Shaping a nanobody interface against a NUDIX hydrolase-like protein

A surface that mixes charged side chains, nonpolar side chains and exposed backbone poses a problem of compensation. A binder must displace water to cover it, and each polar group it buries needs a new partner. The target here, a NUDIX hydrolase-like protein from Pseudomonadota, offers such a surface, built mostly from strands and loops.

Target sequence: MNIWRPRQNIEVKALGLVWRDGLLLASEICRDDGTVDGVRPLGGRVEFGETWCDALVREFREELGVVVEVVGTPMVLENIYMHQGMVGHEVAFVCDVTFPADAYVSEGPIEYFEDNGDKCLARWYDVAQLDCGALELYPTGLKTQLRERSQST

Starting nanobody (VHH) sequence: EVQLVESGGRLVRTGGSLRLSCAASGLDLGTVYMSWFRQAPGKEREVVADILWSIGYTWHADFVKGRFTISRDNAKNTVYLQMNSLKPEDTAVYYCARSLGLSPDNPDHWGQGTQVTVSS

Predicted structure:
Amino acid sequence: MNIWRPRQNIEVKALGLVWRDGLLLASEICRDDGTVDGVRPLGGRVEFGETWCDALVREFREELGVVVEVVGTPMVLENIYMHQGMVGHEVAFVCDVTFPADAYVSEGPIEYFEDNGDKCLARWYDVAQLDCGALELYPTGLKTQLRERSQST
Amino acid sequence: EVQLVESGGRLVRTGGSLRLSCAASGLDLGTVYMSWFRQAPGKEREVVADILWSIGYTWHADFVKGRFTISRDNAKNTVYLQMNSLKPEDTAVYYCARSLGLSPDNPDHWGQGTQVTVSS
């Protein structure tokens, strides 16, 4: 297991919110001891010269083999955090995406791999049960933003 | 030291029910997976169900969905497998296992197994 540390730059991330029956697709994030710390929507780094929207489409194609549709306007979250004595800094575009009708129709977990070979495991989560002391929803503040978005509609 | 002890395996008739238990000791169960695997004669071991201990999220393999239910008792550090509508194909040694995140299909701790035999 590779030990991750924040890069010493500001990273731009694009994250896709995929919903099924009110559940959110999210991947596990583990602590250094291997226990599950939390979950995060799928996506990745926006590369130099790439829009966040193109990054979302590319990441889902690369990781899950699906061509997603990006829906609506993104939420933008600034996330400045501490991990093992090092400061991380990212700006995340978080936006709804939809799968093609025939993609991942089963309820089971979705195993996939990042470009560096790291294993990832996504499941469908009830957001109401996240950030309640056991399993966190990352990036921090996302649950609050989702709640506020639904109340302002 | 982590120890997992299964119990409850026995001979049952087709259509019958059985509950397996797995008592865990020597571990902090936190946000880890507990799972049931099975291995039929001449076949590879396969995952049957898992549970993310701390919040109780469960998953069941398609071949047992609707028939088997994984559950846990936090106070007893025990995981259960309720098996209903048993078929001869369910005959196997059933193993309790513990896995870390990302690896519910690759446990780091195993029990010794309990035999379930389903007769025609």

Every structure and outcome below comes from a computer prediction, and none from a laboratory measurement. Residues are numbered sequentially along each chain, not by an antibody scheme.

The starting nanobody uses all three of its binding loops. In CDR1, Thr31 lies against the target's Val36, and Tyr33 meets the target's Glu28 and Arg123. In CDR2, Asp50 pairs with that same arginine, while Ile55, Tyr57 and Trp59 rest on the target's Leu135, Tyr125 and Pro109, respectively. CDR3 runs past the target's Gly34, Cys30 and the strand from Lys119 to Leu121. Each design is made from, and compared with, the baseline, meaning the best design so far. All mutations are in the binder.

Design 1. The change of threonine 31 to asparagine is predicted to help binding. Thr31 packs against the target's Val36, hydrogen-bonds to its backbone, and also bonds to the target's Arg31. Asn31 keeps the Val36 contacts, gives up Arg31, and gains a hydrogen bond to the backbone of the target's Ala134. The longer amide side chain may help by linking separate loops of the target. This design becomes the baseline.

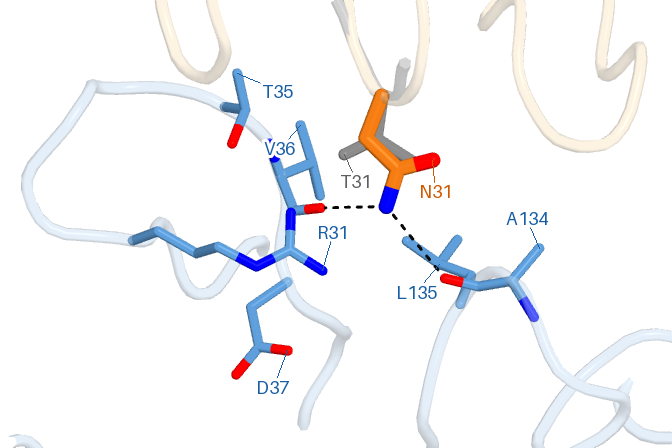
Threonine 31 to asparagine, with the old side chain in gray, the new one in orange, and target residues including Arg31, Val36 and Ala134 in blue. Here and below, any dashes link polar atoms that lie close in one sampled model; only those that persist from model to model count as bonds in the text.

Design 2. When tryptophan 59 to glutamine and leucine 102 to tyrosine are applied together, contact with the target is expected to weaken greatly. In the baseline, Trp59 covers the target's Gly108 and Pro109, and Leu102 sits among the target's Cys30, Cys120 and Leu121. The variant cannot be placed reliably, so its contacts are unknown. Loss of the broad indole face, crowding by the new ring, or both could be responsible. Neither mutation is kept.

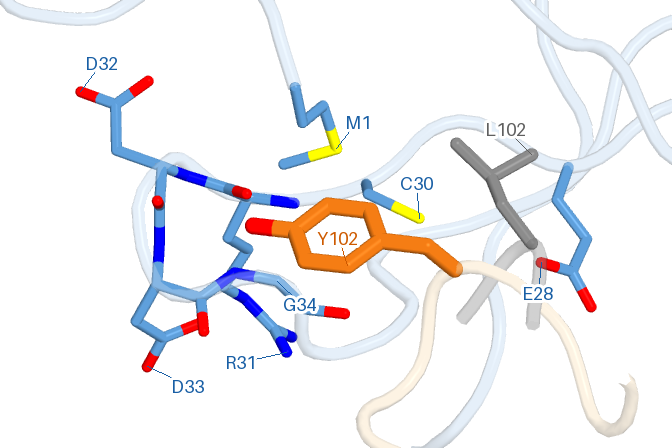
Leucine 102 to tyrosine, laid onto the baseline's pose near the target's Glu28, Cys30 and Gly34.

Design 3. For asparagine 31 to aspartate with leucine 102 to isoleucine, the prediction is, in short, far worse. No dependable binding arrangement emerges. Aspartate lacks the side-chain hydrogen-bond donor that Asn31 offers the target's backbone, and isoleucine presents a different shape to the target's Cys30, Cys120 and Leu121. This design cannot separate those effects, and the baseline stays.

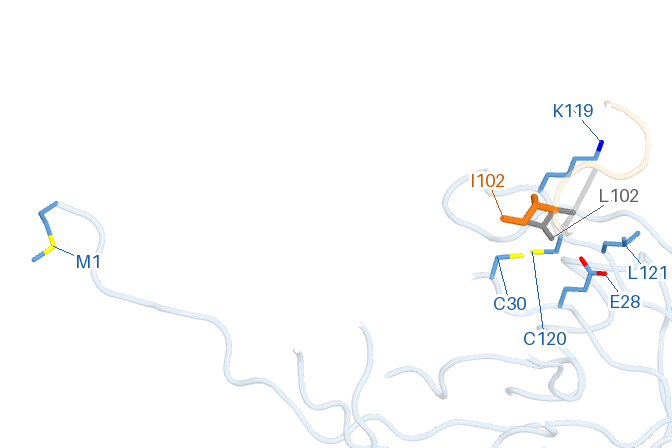
Leucine 102 to isoleucine, beside the target's Cys30, Cys120 and Leu121.

Design 4. Changing asparagine 31 to aspartate and tyrosine 57 to leucine is predicted to help binding greatly. Asp31 trades the amide's hydrogen bonds for a salt bridge with the target's Arg31, keeping its packing and backbone pairing with the target's Val36. Leu57 loses the tyrosine's bond to the backbone of the target's Asp126, but lies against the target's Arg123 as well as Tyr125. A close approach of like charges, the binder's Asp105 and the target's Glu111, also disappears. Neither mutation can take sole credit, although the tolerance of aspartate here casts suspicion on the isoleucine of design 3. Asp31 and Leu57 are carried forward as the new baseline.

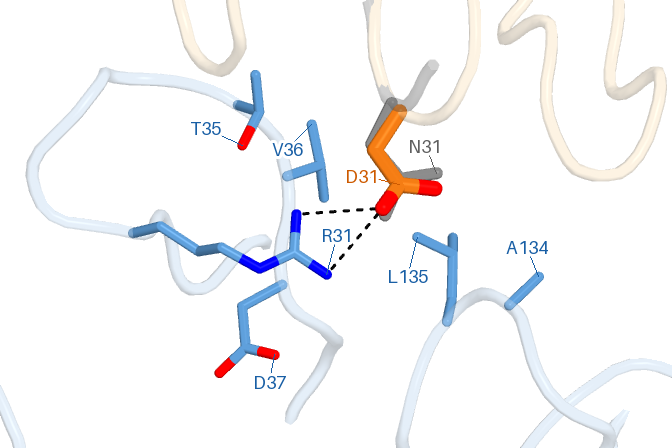
Asparagine 31 to aspartate, with the target's Arg31, Val36 and Ala134.

Design 5. When glycine 101 to alanine is applied, modelled contact with the target weakens sharply. Gly101 makes a backbone-to-backbone hydrogen bond with the target's Gly34, and with alanine the nanobody has no convincing placement. Glycine allows close approach and backbone angles that other residues resist, so even a methyl group may crowd the target or distort CDR3. The baseline keeps glycine.

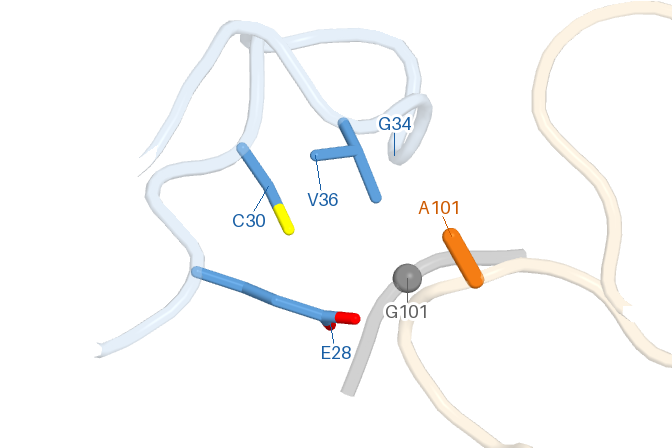
Glycine 101 to alanine, near the target's Glu28, Cys30, Gly34 and Val36.

Design 6. The computed verdict on aspartate 50 to glycine is much worse. The mutation removes the carboxylate that forms a salt bridge with the target's Arg123, and the complex is no longer predicted with confidence. Because the binder's Tyr33 and Leu57 also lie against this arginine, its partly covered charge probably needs a counterion. Asp50 is retained.

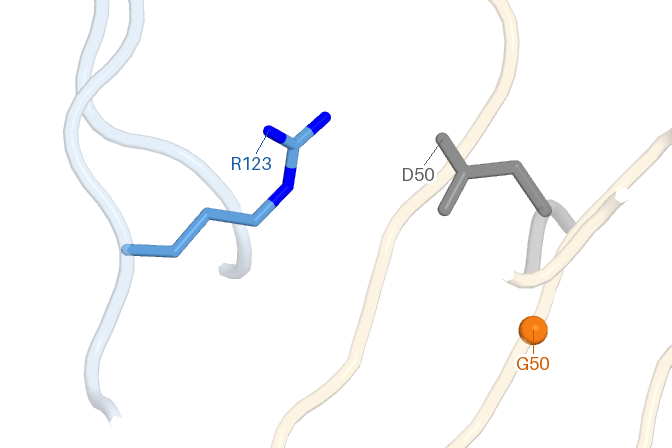
Aspartate 50 to glycine, opposite the target's Arg123.

Design 7. The combination of leucine 100 to threonine and leucine 102 to tryptophan is predicted to hurt binding badly. Thr100 still touches the target's Gly34, as leucine does. Trp102, however, leaves the target's Cys30, Cys120 and Leu121 for its Asn2, and the backbone hydrogen bonds to the target's Glu28 and Lys119 are lost. The nanobody shifts, and its Leu52 parts from the target's Leu135. The indole seems too large for the leucine's place, though the threonine may contribute. Both mutations are dropped.

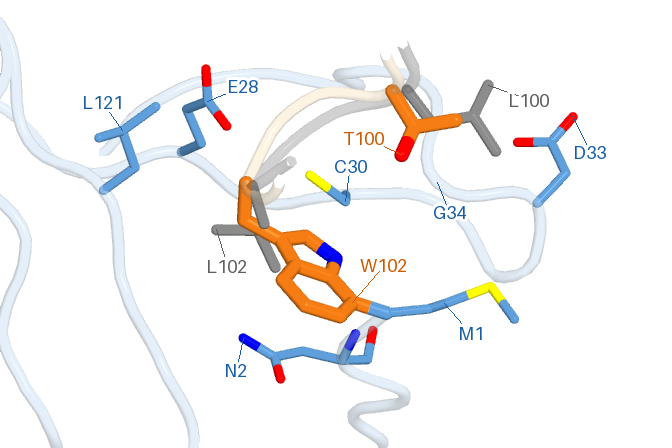
Leucine 102 to tryptophan and leucine 100 to threonine, with the target's Asn2, Cys30, Gly34 and Leu121.

Design 8. With leucine 102 to serine, contact with the target is expected to weaken. Ser102 bonds to the target's Glu28 through both backbone and hydroxyl, but gives up the bond to the target's Lys119 and the packing against its Cys30, Cys120 and Leu121. The binder's Leu52 also loses touch with the target's Leu135. The added hydrogen bond apparently does not repay the lost nonpolar contact, and leucine stays.

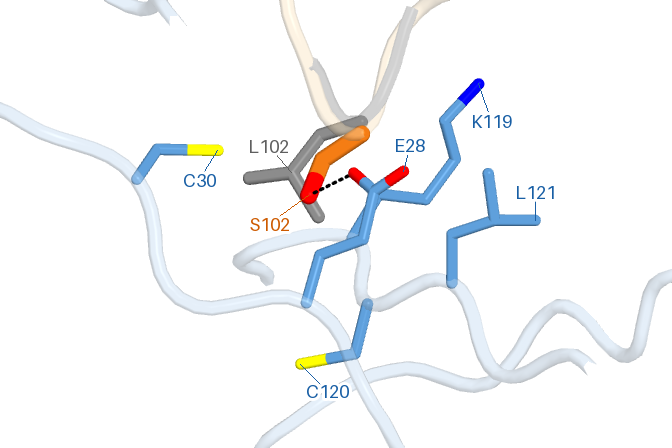
Leucine 102 to serine, among the target's Glu28, Cys30, Lys119, Cys120 and Leu121.

Design 9. Put briefly, aspartate 31 to tryptophan with glycine 101 to tyrosine is predicted to be far worse. The variant has no trustworthy pose. Tryptophan cannot replace the salt bridge to the target's Arg31, and tyrosine puts a ring where the binder's backbone meets the target's Gly34. Since alanine alone is poorly tolerated at position 101, the tyrosine could be explanation enough, but it is not isolated here. The baseline is unchanged.

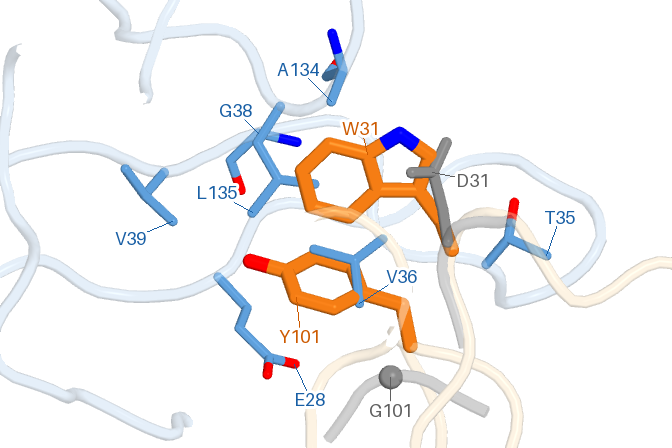
Glycine 101 to tyrosine and aspartate 31 to tryptophan, laid onto the baseline's pose near the target's Glu28, Val36 and Leu135.

Design 10. Changing valine 32 to leucine and leucine 102 to alanine severely hurts predicted binding. Val32 only grazes the target's Thr35, whereas Leu102 fills the space by the target's Cys30, Cys120 and Leu121. No reliable complex is obtained. Alanine probably leaves that space underfilled, yet serine alone costs less, so the larger residue at position 32 may add to the damage. Neither mutation is carried forward.

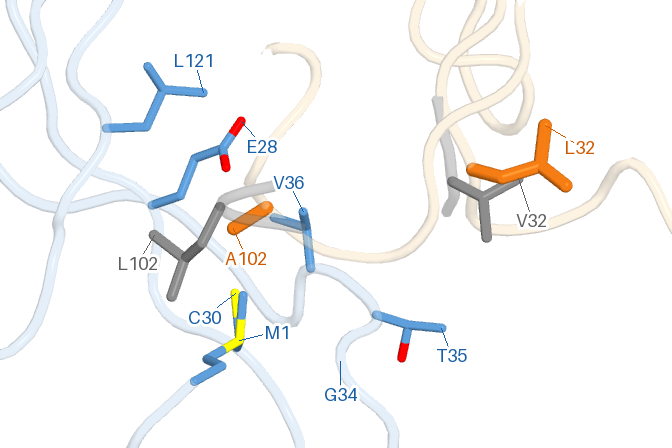
Leucine 102 to alanine and valine 32 to leucine, with the target's Cys30, Thr35 and Leu121.

Design 11. When serine 103 to glutamine is applied, contact with the target is predicted to persist about unchanged. Both residues merely brush the target's Lys119, and the longer side chain finds no new partner. The position appears peripheral despite adjoining Leu102. With no clear gain, the baseline keeps serine.

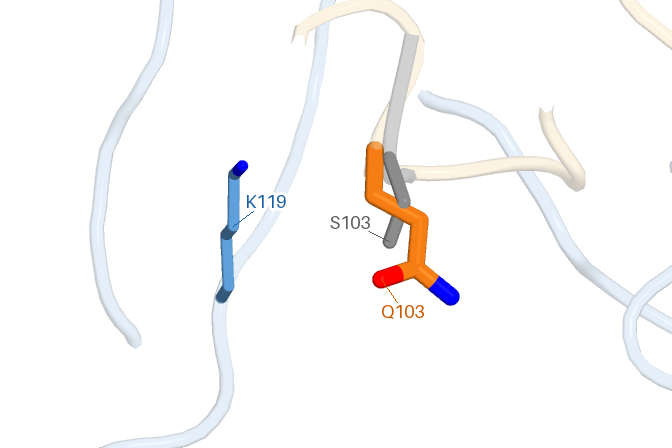
Serine 103 to glutamine, beside the target's Lys119.

Design 12. The prediction for tyrosine 33 to aspartate with leucine 100 to aspartate comes down to much worse. Tyr33 both packs against and hydrogen-bonds to the target's Glu28 and Arg123, while Leu100 covers the target's Gly34. The variant's placement is too uncertain to read. Both mutations remove packing surface and may bring negative charge near the target's Glu28 or Asp33, so either could be at fault. Both are discarded.

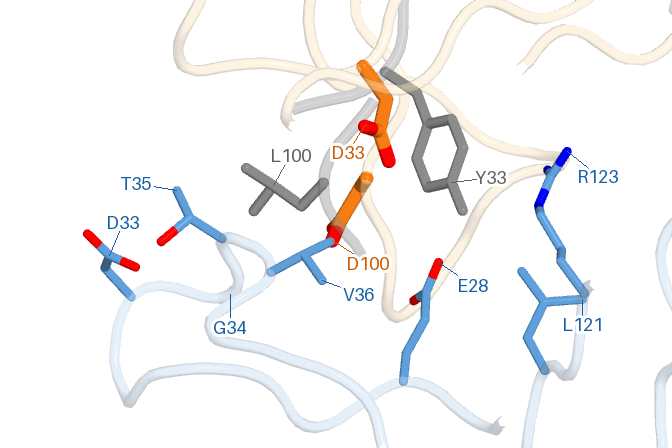
Tyrosine 33 to aspartate and leucine 100 to aspartate, laid onto the baseline's pose near the target's Glu28, Asp33, Gly34 and Arg123.

Design 13. The change of leucine 102 to valine is roughly neutral for predicted binding. Val102 keeps the backbone bond to the target's Glu28 and the contact with its Cys120. It packs against the target's Lys119 instead of bonding to it, and no longer reaches the target's Cys30 or Leu121. The binder's Asp105 again approaches the target's Glu111. A smaller aliphatic group thus seems adequate. Valine branches as isoleucine does, so branching alone cannot explain design 3, and the contacts leave that difference unresolved. The baseline retains leucine.

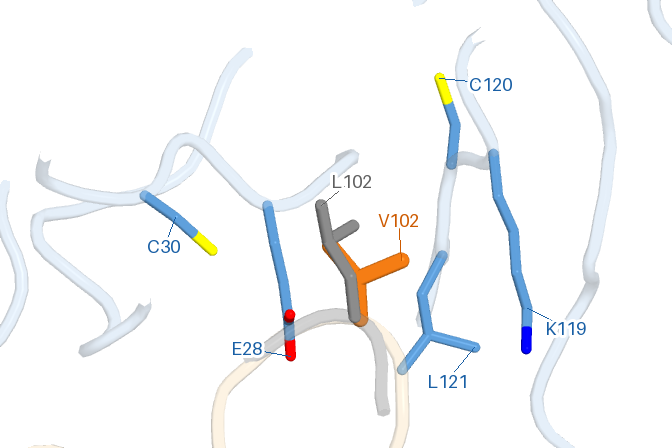
Leucine 102 to valine, with the target's Glu28, Cys30, Lys119, Cys120 and Leu121.

Design 14. With aspartate 31 to asparagine and asparagine 106 to aspartate, contact with the target is expected to stay about the same. Asn31 loses the salt bridge to the target's Arg31, but its side chain bonds to the target's backbone at Val36 and Ala134. It also touches the target's Leu135, which the binder's Leu52 releases. Neither residue at position 106 makes a lasting contact. Amide and carboxylate may therefore be comparable at position 31, which hints that Leu57 matters in design 4, although the second mutation clouds the comparison. The baseline stands.

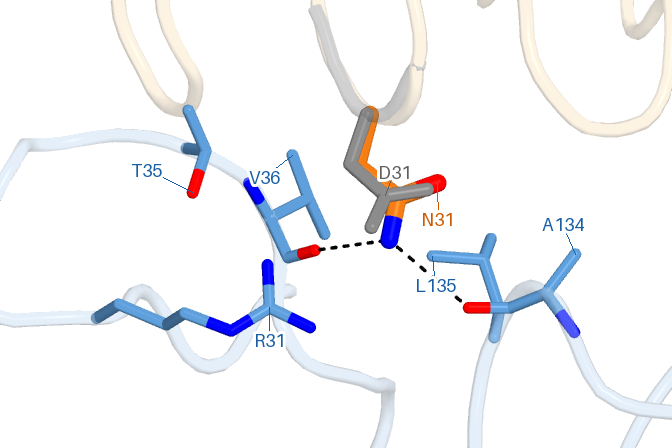
Aspartate 31 to asparagine, near the target's Arg31, Val36, Ala134 and Leu135.

Design 15. In sum, leucine 100 to glutamine is computed to be far worse. Leu100 rests on the target's Gly34, and the glutamine variant finds no well-defined pose. A glycine leaves its backbone open to be covered, and a nonpolar side chain plausibly does this better than an amide that must shed water. The loss is larger than that modest contact would suggest. Leucine is kept.

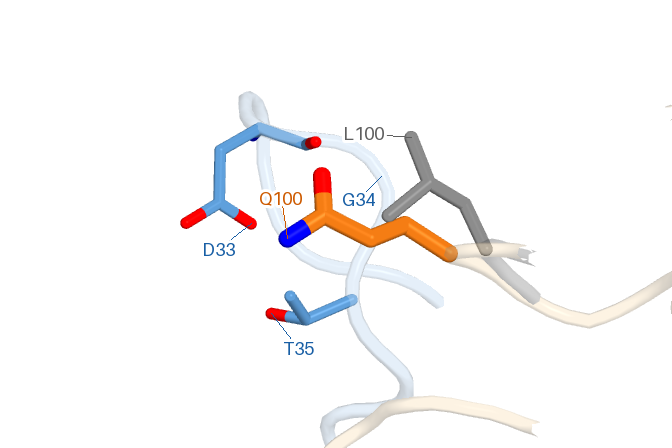
Leucine 100 to glutamine, laid onto the baseline's pose beside the target's Asp33, Gly34 and Thr35.

Design 16. Changing tyrosine 33 to glutamine and glycine 101 to aspartate is predicted to hurt binding heavily. No credible complex remains to inspect. Glutamine can form hydrogen bonds but has no ring to lay against the target's Glu28 and Arg123. Aspartate adds bulk and charge where the binder's backbone pairs with the target's Gly34. Their shares of the loss are unknown, and neither is adopted.

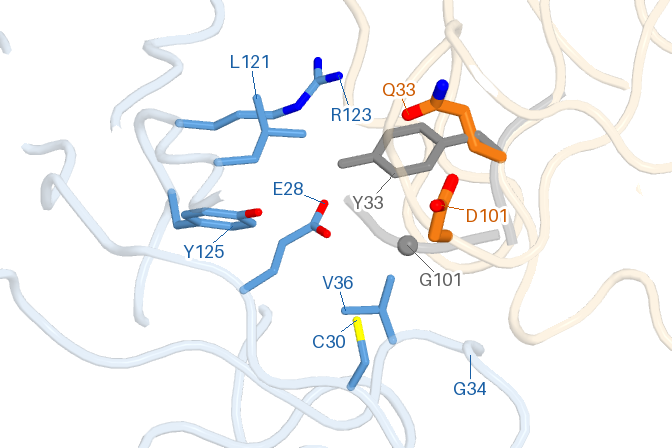
Tyrosine 33 to glutamine and glycine 101 to aspartate, laid onto the baseline's pose near the target's Glu28, Gly34 and Arg123.

Design 17. When isoleucine 55 to serine and glycine 101 to asparagine are applied, contact with the target is expected to weaken drastically. Ile55 nestles against the target's Tyr125, Gln129 and Leu135, and its backbone bonds to that glutamine. The variant cannot be positioned with confidence. Serine would cover less of this patch, but the loss of Gly101 could suffice, so the design says little about position 55 alone. The baseline holds.

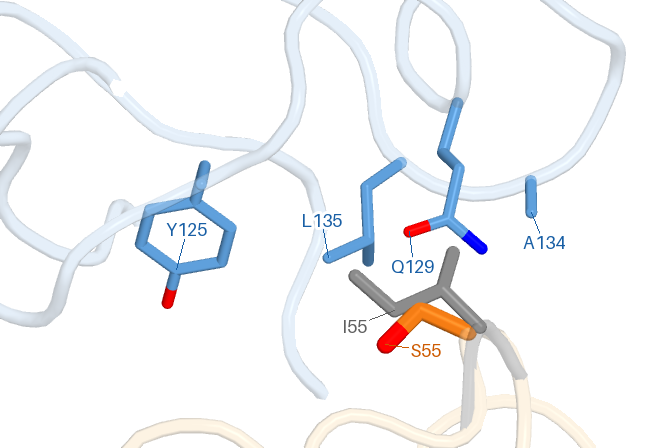
Isoleucine 55 to serine, laid onto the baseline's pose among the target's Tyr125, Gln129, Ala134 and Leu135.

Design 18. The predicted verdict on tyrosine 33 to lysine is much worse. The variant has no reliable pose. Lysine might in principle pair with the target's Glu28, but it would also bring positive charge close to the target's Arg123. Tyrosine probably suits this spot because its neutral ring and hydroxyl can engage both charges while repelling neither. Tyr33 stays.

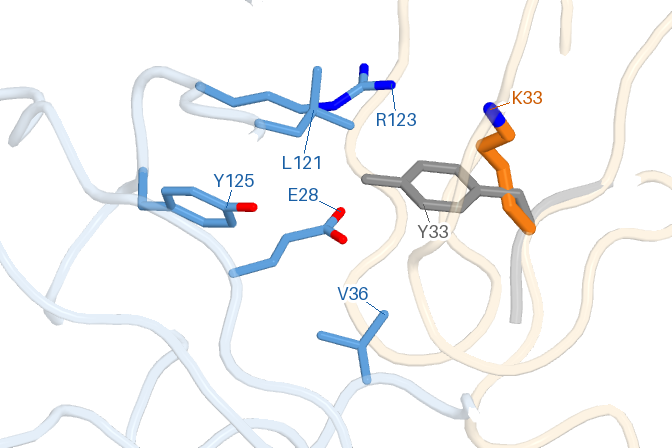
Tyrosine 33 to lysine, laid onto the baseline's pose near the target's Glu28, Leu121 and Arg123.

The best of the series is design 4, which differs from the start by threonine 31 to aspartate and tyrosine 57 to leucine. It ranks far above the start, and its interface is predicted with confidence.

Final sequence: EVQLVESGGRLVRTGGSLRLSCAASGLDLGDVYMSWFRQAPGKEREVVADILWSIGLTWHADFVKGRFTISRDNAKNTVYLQMNSLKPEDTAVYYCARSLGLSPDNPDHWGQGTQVTVSS

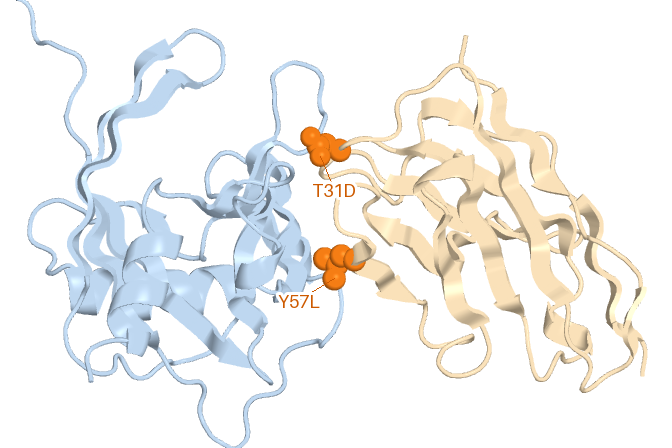
The whole final complex, with the target in pale blue, the binder in pale orange, and the binder's Asp31 and Leu57 side chains as orange spheres.

Against this target, the predictions favor a binder that surrounds the target's Arg123, with a carboxylate at position 50 and a tyrosine at 33 that also engages the target's Glu28. In CDR3 they favor leucine at 100 and glycine at 101 against the target's Gly34, followed by leucine or valine at 102 beside the target's Cys120. At position 31 they favor aspartate or asparagine, with the backbone paired to the target's Val36.

The favored design also lays nonpolar side chains at 52, 55, 57 and 59 over the surface that includes the target's Leu135, Tyr125 and Pro109. Its Lys65 and Asp105 form salt bridges with the target's Glu107 and Lys119, respectively. None of these positions is tested alone. Positions 103 and 106 appear to tolerate the polar replacements tried.

The predictions argue against adding a side chain at 101, removing the charge at 50, placing lysine at 33 or glutamine at 100, and shrinking 102 to serine. Aromatic residues, alanine and isoleucine at 102 also look best avoided, although that evidence comes only from paired mutations.